Scientist: The starting design is a 70-residue minibinder against a RES domain-containing protein from Mycolicibacterium.

Target: MRRVLHDVLHTPDPSAETGLAMGLTVRRPWASMLLVSSQIGGKNVENRTDSTDYRGPVLIYGGTRIDQAGIELGAQLGMREMNFHCDQQGWLGATVLVDVHRAQGCCAPWGTTPFNPGQPKYHWVFEAPARLAARPWHDNAKGFDGLRPVSWSALVSRKAARYARQGVTGASR

Starting binder: SATERAKYIIHSIIFLNNLFDYVDKTKLSKEKKEKIIELLEELWEYFKKGYPSKEAEDLIRKIISLLNSQ

Computed backbone of the complex, before any changes:
Amino acid sequence: MRRVLHDVLHTPDPSAETGLAMGLTVRRPWASMLLVSSQIGGKNVENRTDSTDYRGPVLIYGGTRIDQAGIELGAQLGMREMNFHCDQQGWLGATVLVDVHRAQGCCAPWGTTPFNPGQPKYHWVFEAPARLAARPWHDNAKGFDGLRPVSWSALVSRKAARYARQGVTGASR
Amino acid sequence: SATERAKYIIHSIIFLNNLFDYVDKTKLSKEKKEKIIELLEELWEYFKKGYPSKEAEDLIRKIISLLNSQ
Repeated sequence: MRRVLHDVLHTPDPSAETGLAMGLTVRRPWASMLLVSSQIGGKNVENRTDSTDYRGPVLIYGGTRIDQAGIELGAQLGMREMNFHCDQQGWLGATVLVDVHRAQGCCAPWGTTPFNPGQPKYHWVFEAPARLAARPWHDNAKGFDGLRPVSWSALVSRKAARYARQGVTGASR
Repeated sequence: SATERAKYIIHSIIFLNNLFDYVDKTKLSKEKKEKIIELLEELWEYFKKGYPSKEAEDLIRKIISLLNSQ
């Protein structure tokens, strides 16, 4: 298992020949909800002020801020996943950005309709979420703005990364 | 496409990490753990290709079967 994890950490990103994927910081509990399949009631639409032409994998970073509206909507929808939002900072998993469109009274319950100029005007549609089972590891509690290139190593848990490094150095044990 | 290949690789990496954590925490016999490790090493060789295959799917089913057996 150490050799497999080591190889994962050192395998370049094959999609871009750059070794990068896109990351997105999302407030809690929305971040955790994006990583629950919509087939079991998870969130598949994020409300954003900006559009993007990017389509493809997005690594979800759970930020430090909690949005009370997400807690309230999750309670209204009966989502049990709400109970772990406070412990869900850092790299939580990945999903795929498949569509971006202007909000036009669509995508209920997750997509909002803007009534005021400052409200989010775009729906970002995601599918195929995959959540890390291990406790999230984070190097920065703050997060970051917008889409940002990130290394695939962000998907490797702190425990797995430490275990893989031991194998590289000729691990004592 | 490059996007589909990246999606497959990312989900494969998440699967491997989740399985590592599960096996590390689960009480399994030494023989089962060693067998699962062999299957994971073989599985990673298919995942590195960056697209789904019947062989990878069959390996995943074997691993799940070993995890569920006592």

How does it sit?

Colleague: All structures and binding outcomes here are computed, not measured. Binder helix 1 lays Ile10, Ile13 and Ile14 on a hydrophobic patch that includes target Leu132, Trp152 and Leu155, while the binder's His11, Asn17 and Asn18 hydrogen-bond to target backbone. Helix 2 meets the target's N-terminus. Each step is compared with the parent sequence, the best design so far.

Scientist: Real talk, is p.Arg5Leu/p.Ile13Met/p.Ile37Leu good or bad news?

Colleague: Bad news: predicted binding suffers. The pose shifts, binder Leu5 loses target Pro14, and Met13 keeps target Trp152 but loses Val8. Binder Leu37 still touches target Met1. Thinner packing may be the cost.

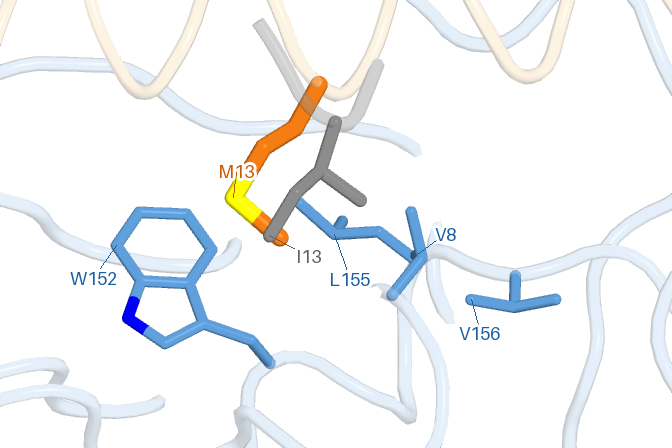
p.Ile13Met near target Val8 and Trp152, with the old side chain gray, the new orange and target residues blue. The close-ups each come from a single predicted structure, whose polar contacts are dashed; the text goes by what most predictions agree on, which may be fewer bonds.

Scientist: What happens to binding with p.Ala2Tyr/p.Ile13Trp/p.Asp24Glu/p.Ile37Tyr?

Colleague: It is predicted to stay level. In a shifted pose, the large binder Trp13 spans target Leu59, Leu132, Trp152 and Leu155, and Tyr2 reaches target Arg55. But the binder loses position 24's salt bridge to target Lys159 and His11's hydrogen bond to target Ala128. Gains and losses may cancel.

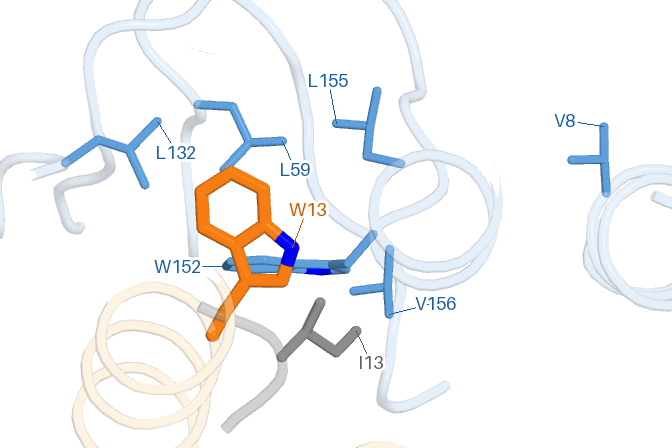
p.Ile13Trp with target Leu59, Leu132, Trp152 and Leu155.

Scientist: What happens to affinity with p.Leu16Trp/p.Asp21Gln/p.Glu41Val?

Colleague: Predicted affinity falls sharply, and no reliable complex emerges. The parent's Leu16 touches target Val4, its Asp21 touches target Ala134, and its Glu41 pairs with target Arg3. Crowding by tryptophan is possible, but the cause is unresolved.

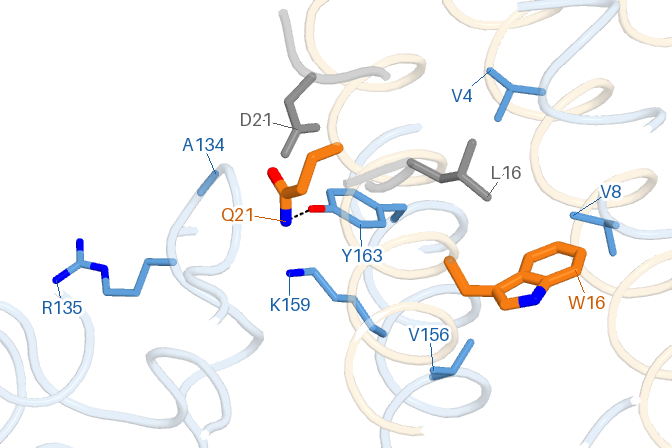
p.Asp21Gln/p.Leu16Trp with target Val4, Val8 and Ala134.

Scientist: Tag p.Lys7Arg/p.Ile9Met/p.Glu41Met: better, worse or tie.

Colleague: Worse, by prediction. Binder Arg7 gains a salt bridge to target Glu127, but uncharged Met41 gives up the one to target Arg3 and meets Ala164 as the pose moves. Binder Met9 loses target Pro14, so helix 1 may also fit less snugly.

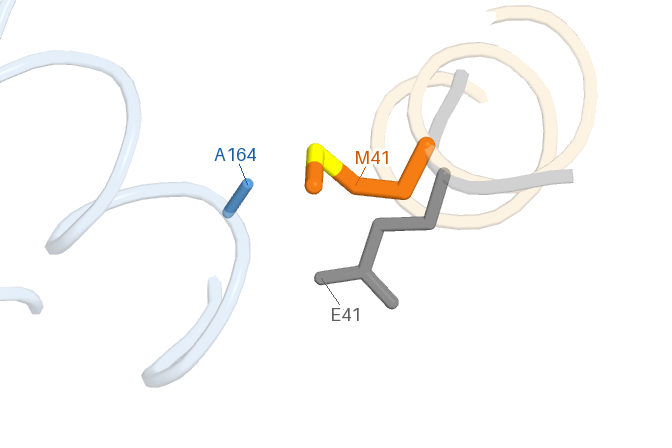
p.Glu41Met near target Ala164, with the old binder laid onto the new pose.

Scientist: Is p.Ala6Gln/p.Ile14Leu/p.Glu41Phe good or bad news?

Colleague: Very bad news for predicted binding, with no dependable pose. The parent's Ile14 nestles among target Gly93, Ala94, Ala130, Leu132 and Leu155. Leucine's different branching might fit poorly, though the added bulk at binder positions 6 and 41 could also matter.

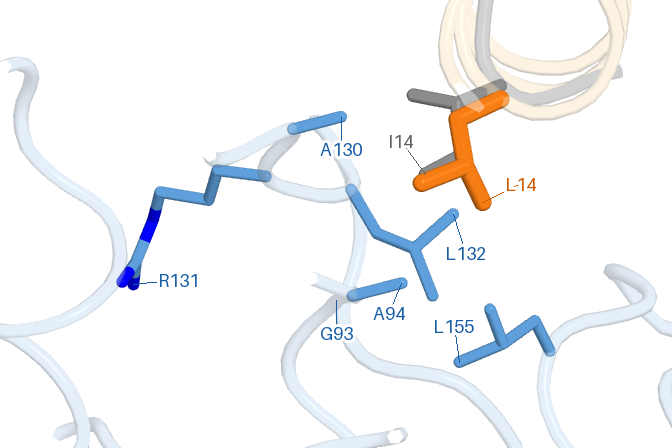
p.Ile14Leu with target Gly93, Ala94, Ala130, Leu132 and Leu155.

Scientist: How does binding respond to p.Asn17Gln/p.Ser53Asp/p.Glu57Phe?

Colleague: Predicted binding improves, and this becomes the parent sequence. Binder Asn17 bonds to the backbone of target Leu155 and Ser157. Gln17, one carbon longer, bonds to both backbone and side chain of Ser157 and adds packing on target Val156. It is the likeliest contributor, since binder Asp53 and Phe57 make no lasting contact, but it isn't tested alone.

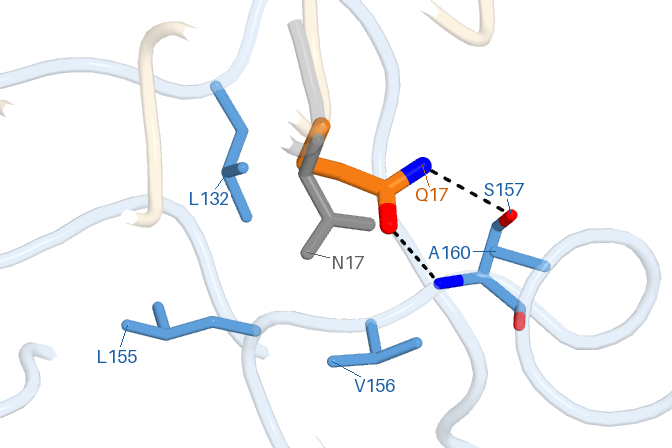
p.Asn17Gln with target Leu132, Val156 and Ser157.

Scientist: And affinity with p.Ile13Val/p.Glu55Thr/p.Lys62Ala?

Colleague: Predicted affinity falls. The shorter binder Val13 keeps target Leu155 but no longer reaches Trp152. Binder positions 55 and 62 have no stable contact before or after, which suggests the lost packing matters.

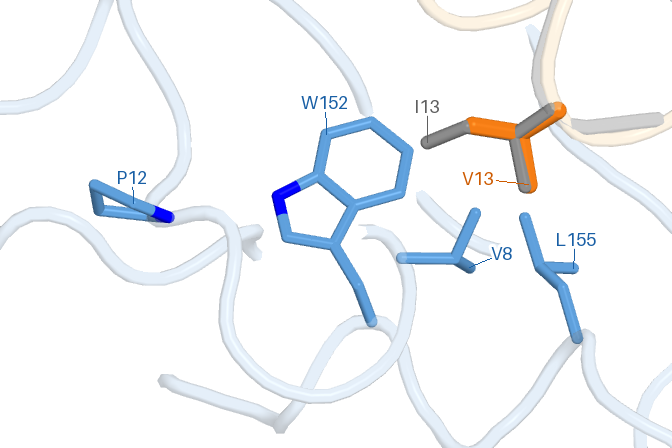
p.Ile13Val with target Trp152 and Leu155.

Scientist: Tag p.Lys7Thr/p.Glu41Arg/p.Gly50Asn/p.Lys62Ala.

Colleague: Far better in the prediction, so it becomes the parent sequence. Binder Thr7 and Arg41 give up salt bridges to target Glu127 and Arg173, and Asn50 makes no contact. But the pose shifts: binder Arg41 rests on target Val4, and helix 3 engages, with Ala62 against target Ala160, Tyr163 and Ala164. A small side chain plausibly allows that close approach. Yet Ala62 makes no contact in the previous step, so the combination seems to matter.

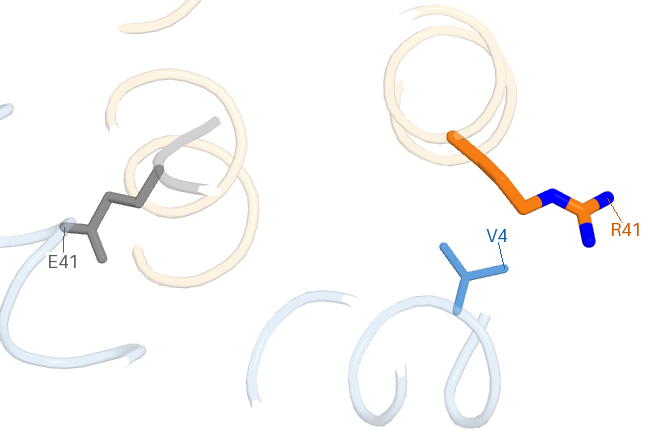
p.Glu41Arg near target Val4, with the old binder laid onto the new pose.

Scientist: Real talk, what's the news on p.Asp24Tyr/p.Ala62Gln/p.Leu66Asn?

Colleague: Predicted binding suffers badly. Binder Tyr24 cannot keep the salt bridge to target Lys159, and polar Asn66 loses leucine's contact with target Tyr163. Binder Gln62 adds a hydrogen bond to the backbone of target Ala160, but its bulk may unsettle helix 3.

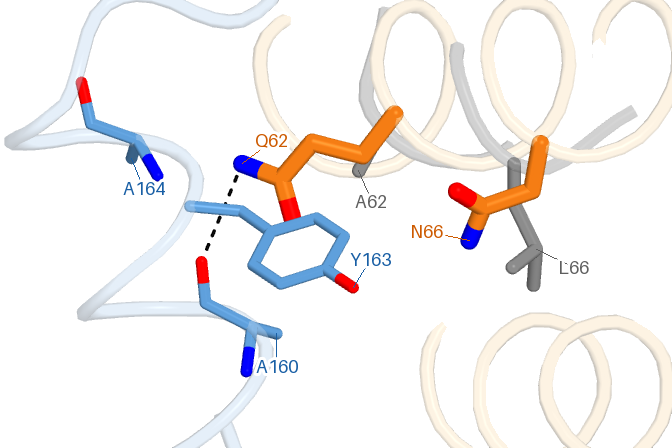
p.Ala62Gln/p.Leu66Asn with target Ala160, Tyr163 and Ala164.

Scientist: What happens to binding with p.Ile14Met/p.Gln17Asn/p.Ile37Val/p.Phe57Asp?

Colleague: It is predicted to deteriorate greatly. Binder Met14 keeps isoleucine's neighbors, but Asn17 loses both hydrogen bonds to target Ser157, Val37 loses target Val4 and Leu5, and Asp57 leaves target Ala16. Those three shorter side chains may simply lack reach.

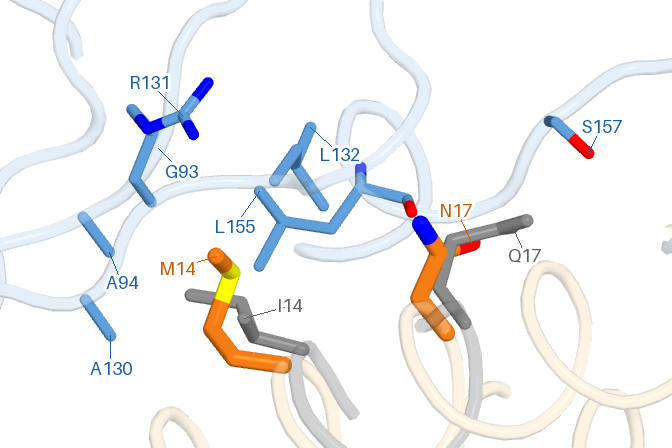
p.Ile14Met/p.Gln17Asn with target Ala94, Leu132, Leu155 and Ser157.

Scientist: What happens to affinity with p.His11Gly/p.Asn18Arg/p.Asp21Asn/p.Arg41Lys?

Colleague: Predicted affinity drops steeply. Binder Gly11 has no side chain to bond to target Ala128, and Arg18 loses the hydrogen bonds to the backbone of target Arg131 and Ala133. Those anchors probably matter more than binder Asn21, which only grazes target Ala134, or Lys41, which stays on target Val4.

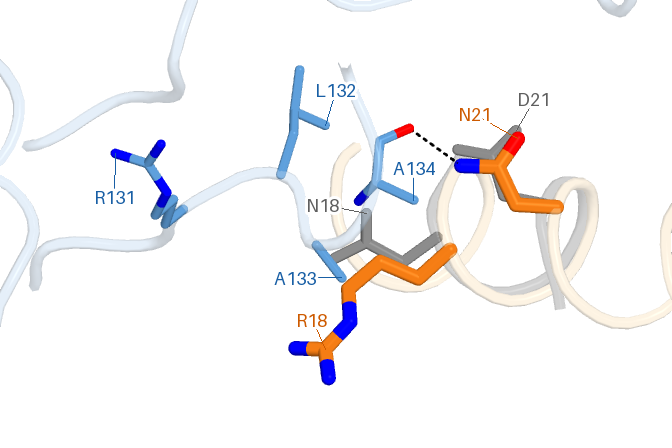
p.Asn18Arg/p.Asp21Asn with target Arg131, Ala133 and Ala134.

Scientist: Tag p.Ala6Arg/p.Gln17Met/p.Asp21Lys/p.Glu55Gln.

Colleague: Far worse by prediction, with no trustworthy placement. Methionine cannot replace binder Gln17's hydrogen bonds to target Ser157, and the parent's Glu55 now bonds to target Thr18 and Trp152. Disturbing either could hurt, as could the added positive charge.

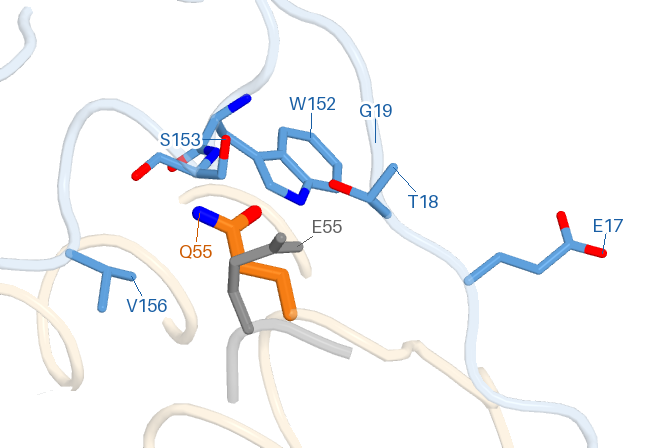
p.Glu55Gln near target Thr18 and Trp152, with the variant laid onto the parent's pose.

Scientist: Is p.Asn18Trp/p.Phe20Glu/p.Asp53Met/p.Lys54His good or bad news?

Colleague: Very bad news for predicted binding, and the pose is uncertain. The changes remove binder Asn18's backbone-binding amide, Phe20's ring against target Tyr163, and Asp53's carboxylate beside target Trp152. Any could contribute.

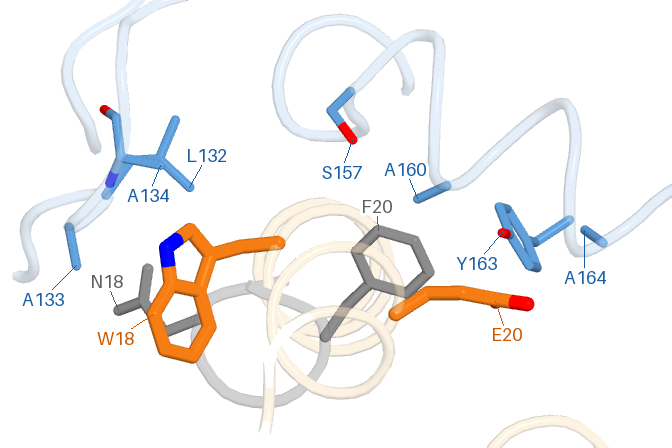
p.Phe20Glu/p.Asn18Trp near target Ala133 and Tyr163, with the variant laid onto the parent's pose.

Scientist: How does binding fare with p.Phe20Tyr/p.Phe57Met/p.Leu59Phe?

Colleague: It is expected to stay level, despite a shifted pose. Binder Tyr20 keeps target Lys159, Ala160 and Tyr163, so either ring seems to suit. Binder Met57 loses target Ala16, while Phe59 adds target Ala160. The parent sequence stays.

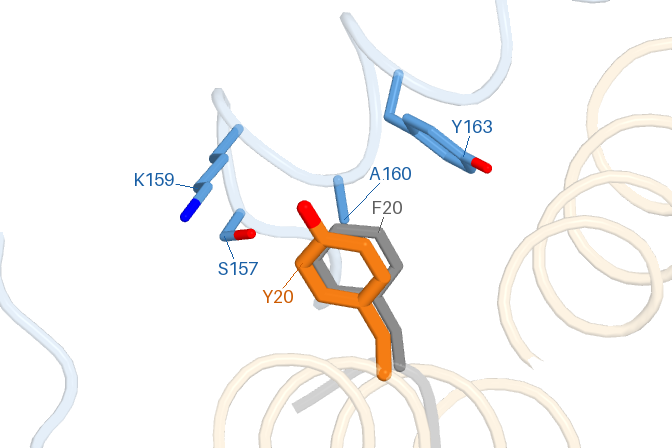
p.Phe20Tyr with target Lys159, Ala160 and Tyr163.

Scientist: And affinity with p.Ile37His/p.Pro52Val/p.Asp58Pro?

Colleague: Predicted affinity falls a long way. The pose moves, and binder His37 trades target Met1, Val4 and Leu5 for Tyr163. Binder Val52 loses the backbone hydrogen bond to target Glu17, and Pro58 leaves target Ala164. Proline lacks a backbone NH, so it may also distort helix 3.

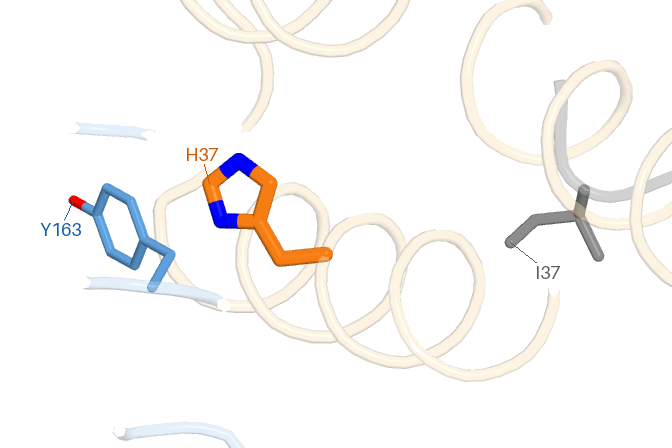
p.Ile37His near target Tyr163, with the old binder laid onto the new pose.

Scientist: Tag p.Ile37Lys/p.Trp44Leu/p.Glu55Thr/p.Asn68Glu.

Colleague: A predicted tie, so the parent sequence stays. Binder positions 37, 44 and 68 lose their target contacts, and Thr55 retains only packing on target Trp152. The shifted pose brings binder Tyr8 onto target Val8 and Leu43 onto target Leu5, which may compensate, though the contacts don't fully explain the tie.

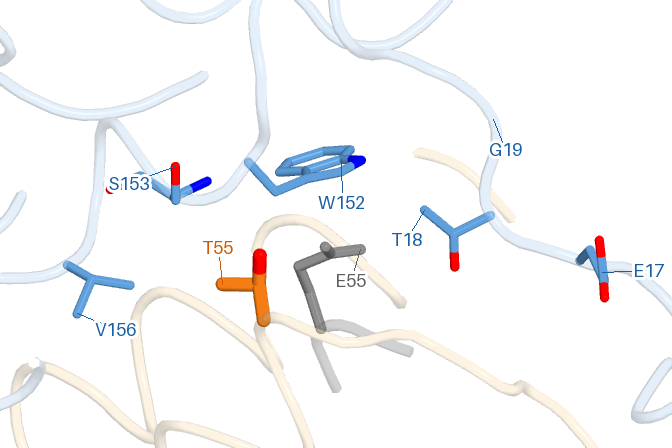
p.Glu55Thr with target Thr18, Trp152 and Ser153.

Scientist: Real talk, what's the news on p.His11Ser/p.Ile14Trp/p.Arg61Gly/p.Ile64Arg?

Colleague: Predicted binding suffers heavily, and no convincing complex forms. Binder Trp14 may overfill isoleucine's pocket, while Arg64 puts a charge where isoleucine meets target Leu5, Val8 and Leu9. Binder positions 11 and 61 also lose contacting side chains, so the blame can't be assigned.

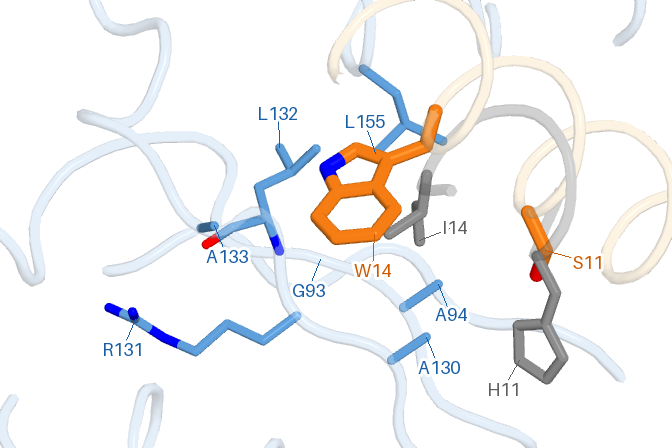
p.Ile14Trp/p.His11Ser near target Ala94, Ala130 and Leu132, with the variant laid onto the parent's pose.

Scientist: What happens to binding with p.Ile14Val/p.Leu59Gln/p.Arg61Ser?

Colleague: Predicted binding deteriorates. Binder Val14 loses target Gly93, Ala94 and Leu155, probably underfilling the pocket. Binder Gln59 still meets target Val156, but Ser61 no longer reaches target Val168.

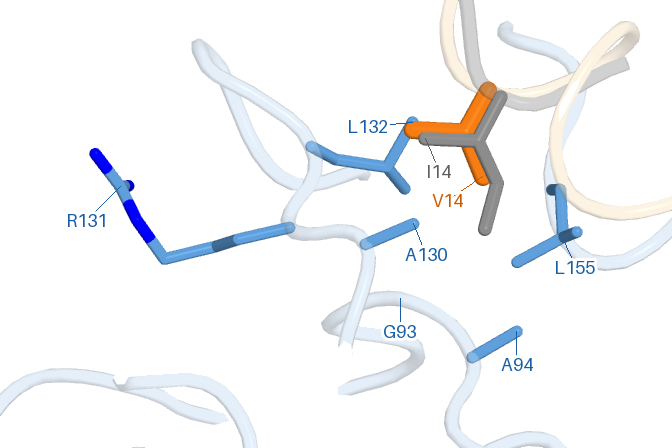
p.Ile14Val with target Gly93, Ala94, Leu132 and Leu155.

Scientist: Which design comes out best?

Colleague: The one carrying p.Lys7Thr/p.Asn17Gln/p.Glu41Arg/p.Gly50Asn/p.Ser53Asp/p.Glu57Phe/p.Lys62Ala. It is predicted to bind far better than the start, with a confidently modelled interface involving all three helices.

Final binder: SATERATYIIHSIIFLQNLFDYVDKTKLSKEKKEKIIELLRELWEYFKKNYPDKEAFDLIRAIISLLNSQ

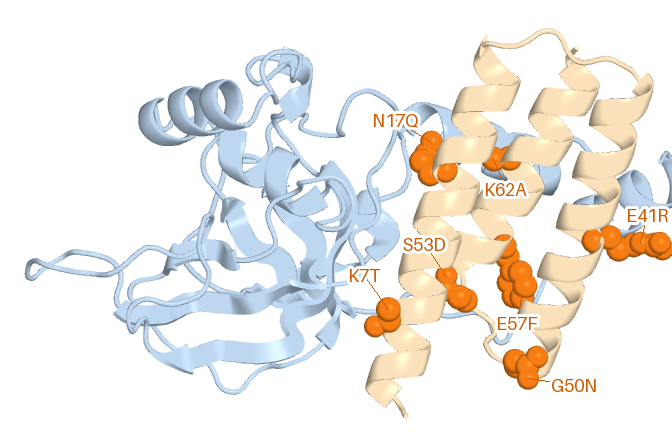
The whole final complex, with the target pale blue, the binder pale orange and side chains that differ from the start as orange spheres.

Scientist: So what does this target want from a binder?

Colleague: Changes come in groups, so each preference is an inference. On binder helix 1, the predictions favor isoleucine at 14 in the pocket by target Leu132, a sizeable hydrophobe at 13 against target Trp152, and phenylalanine or tyrosine at 20 against target Tyr163. Around these, they favor binder His11, Gln17 and Asn18 as hydrogen-bonding anchors to target backbone.

On helix 3, they favor a small residue at 62, flanked by hydrophobes at 64 and 66 that cover target Leu5, Val8 and Tyr163. Binder positions 37, 44 and 55 seem more negotiable. The predictions argue against resizing Ile14, stripping the polar anchors, putting charge on the hydrophobic contacts at 20 and 64, or placing proline within helix 3.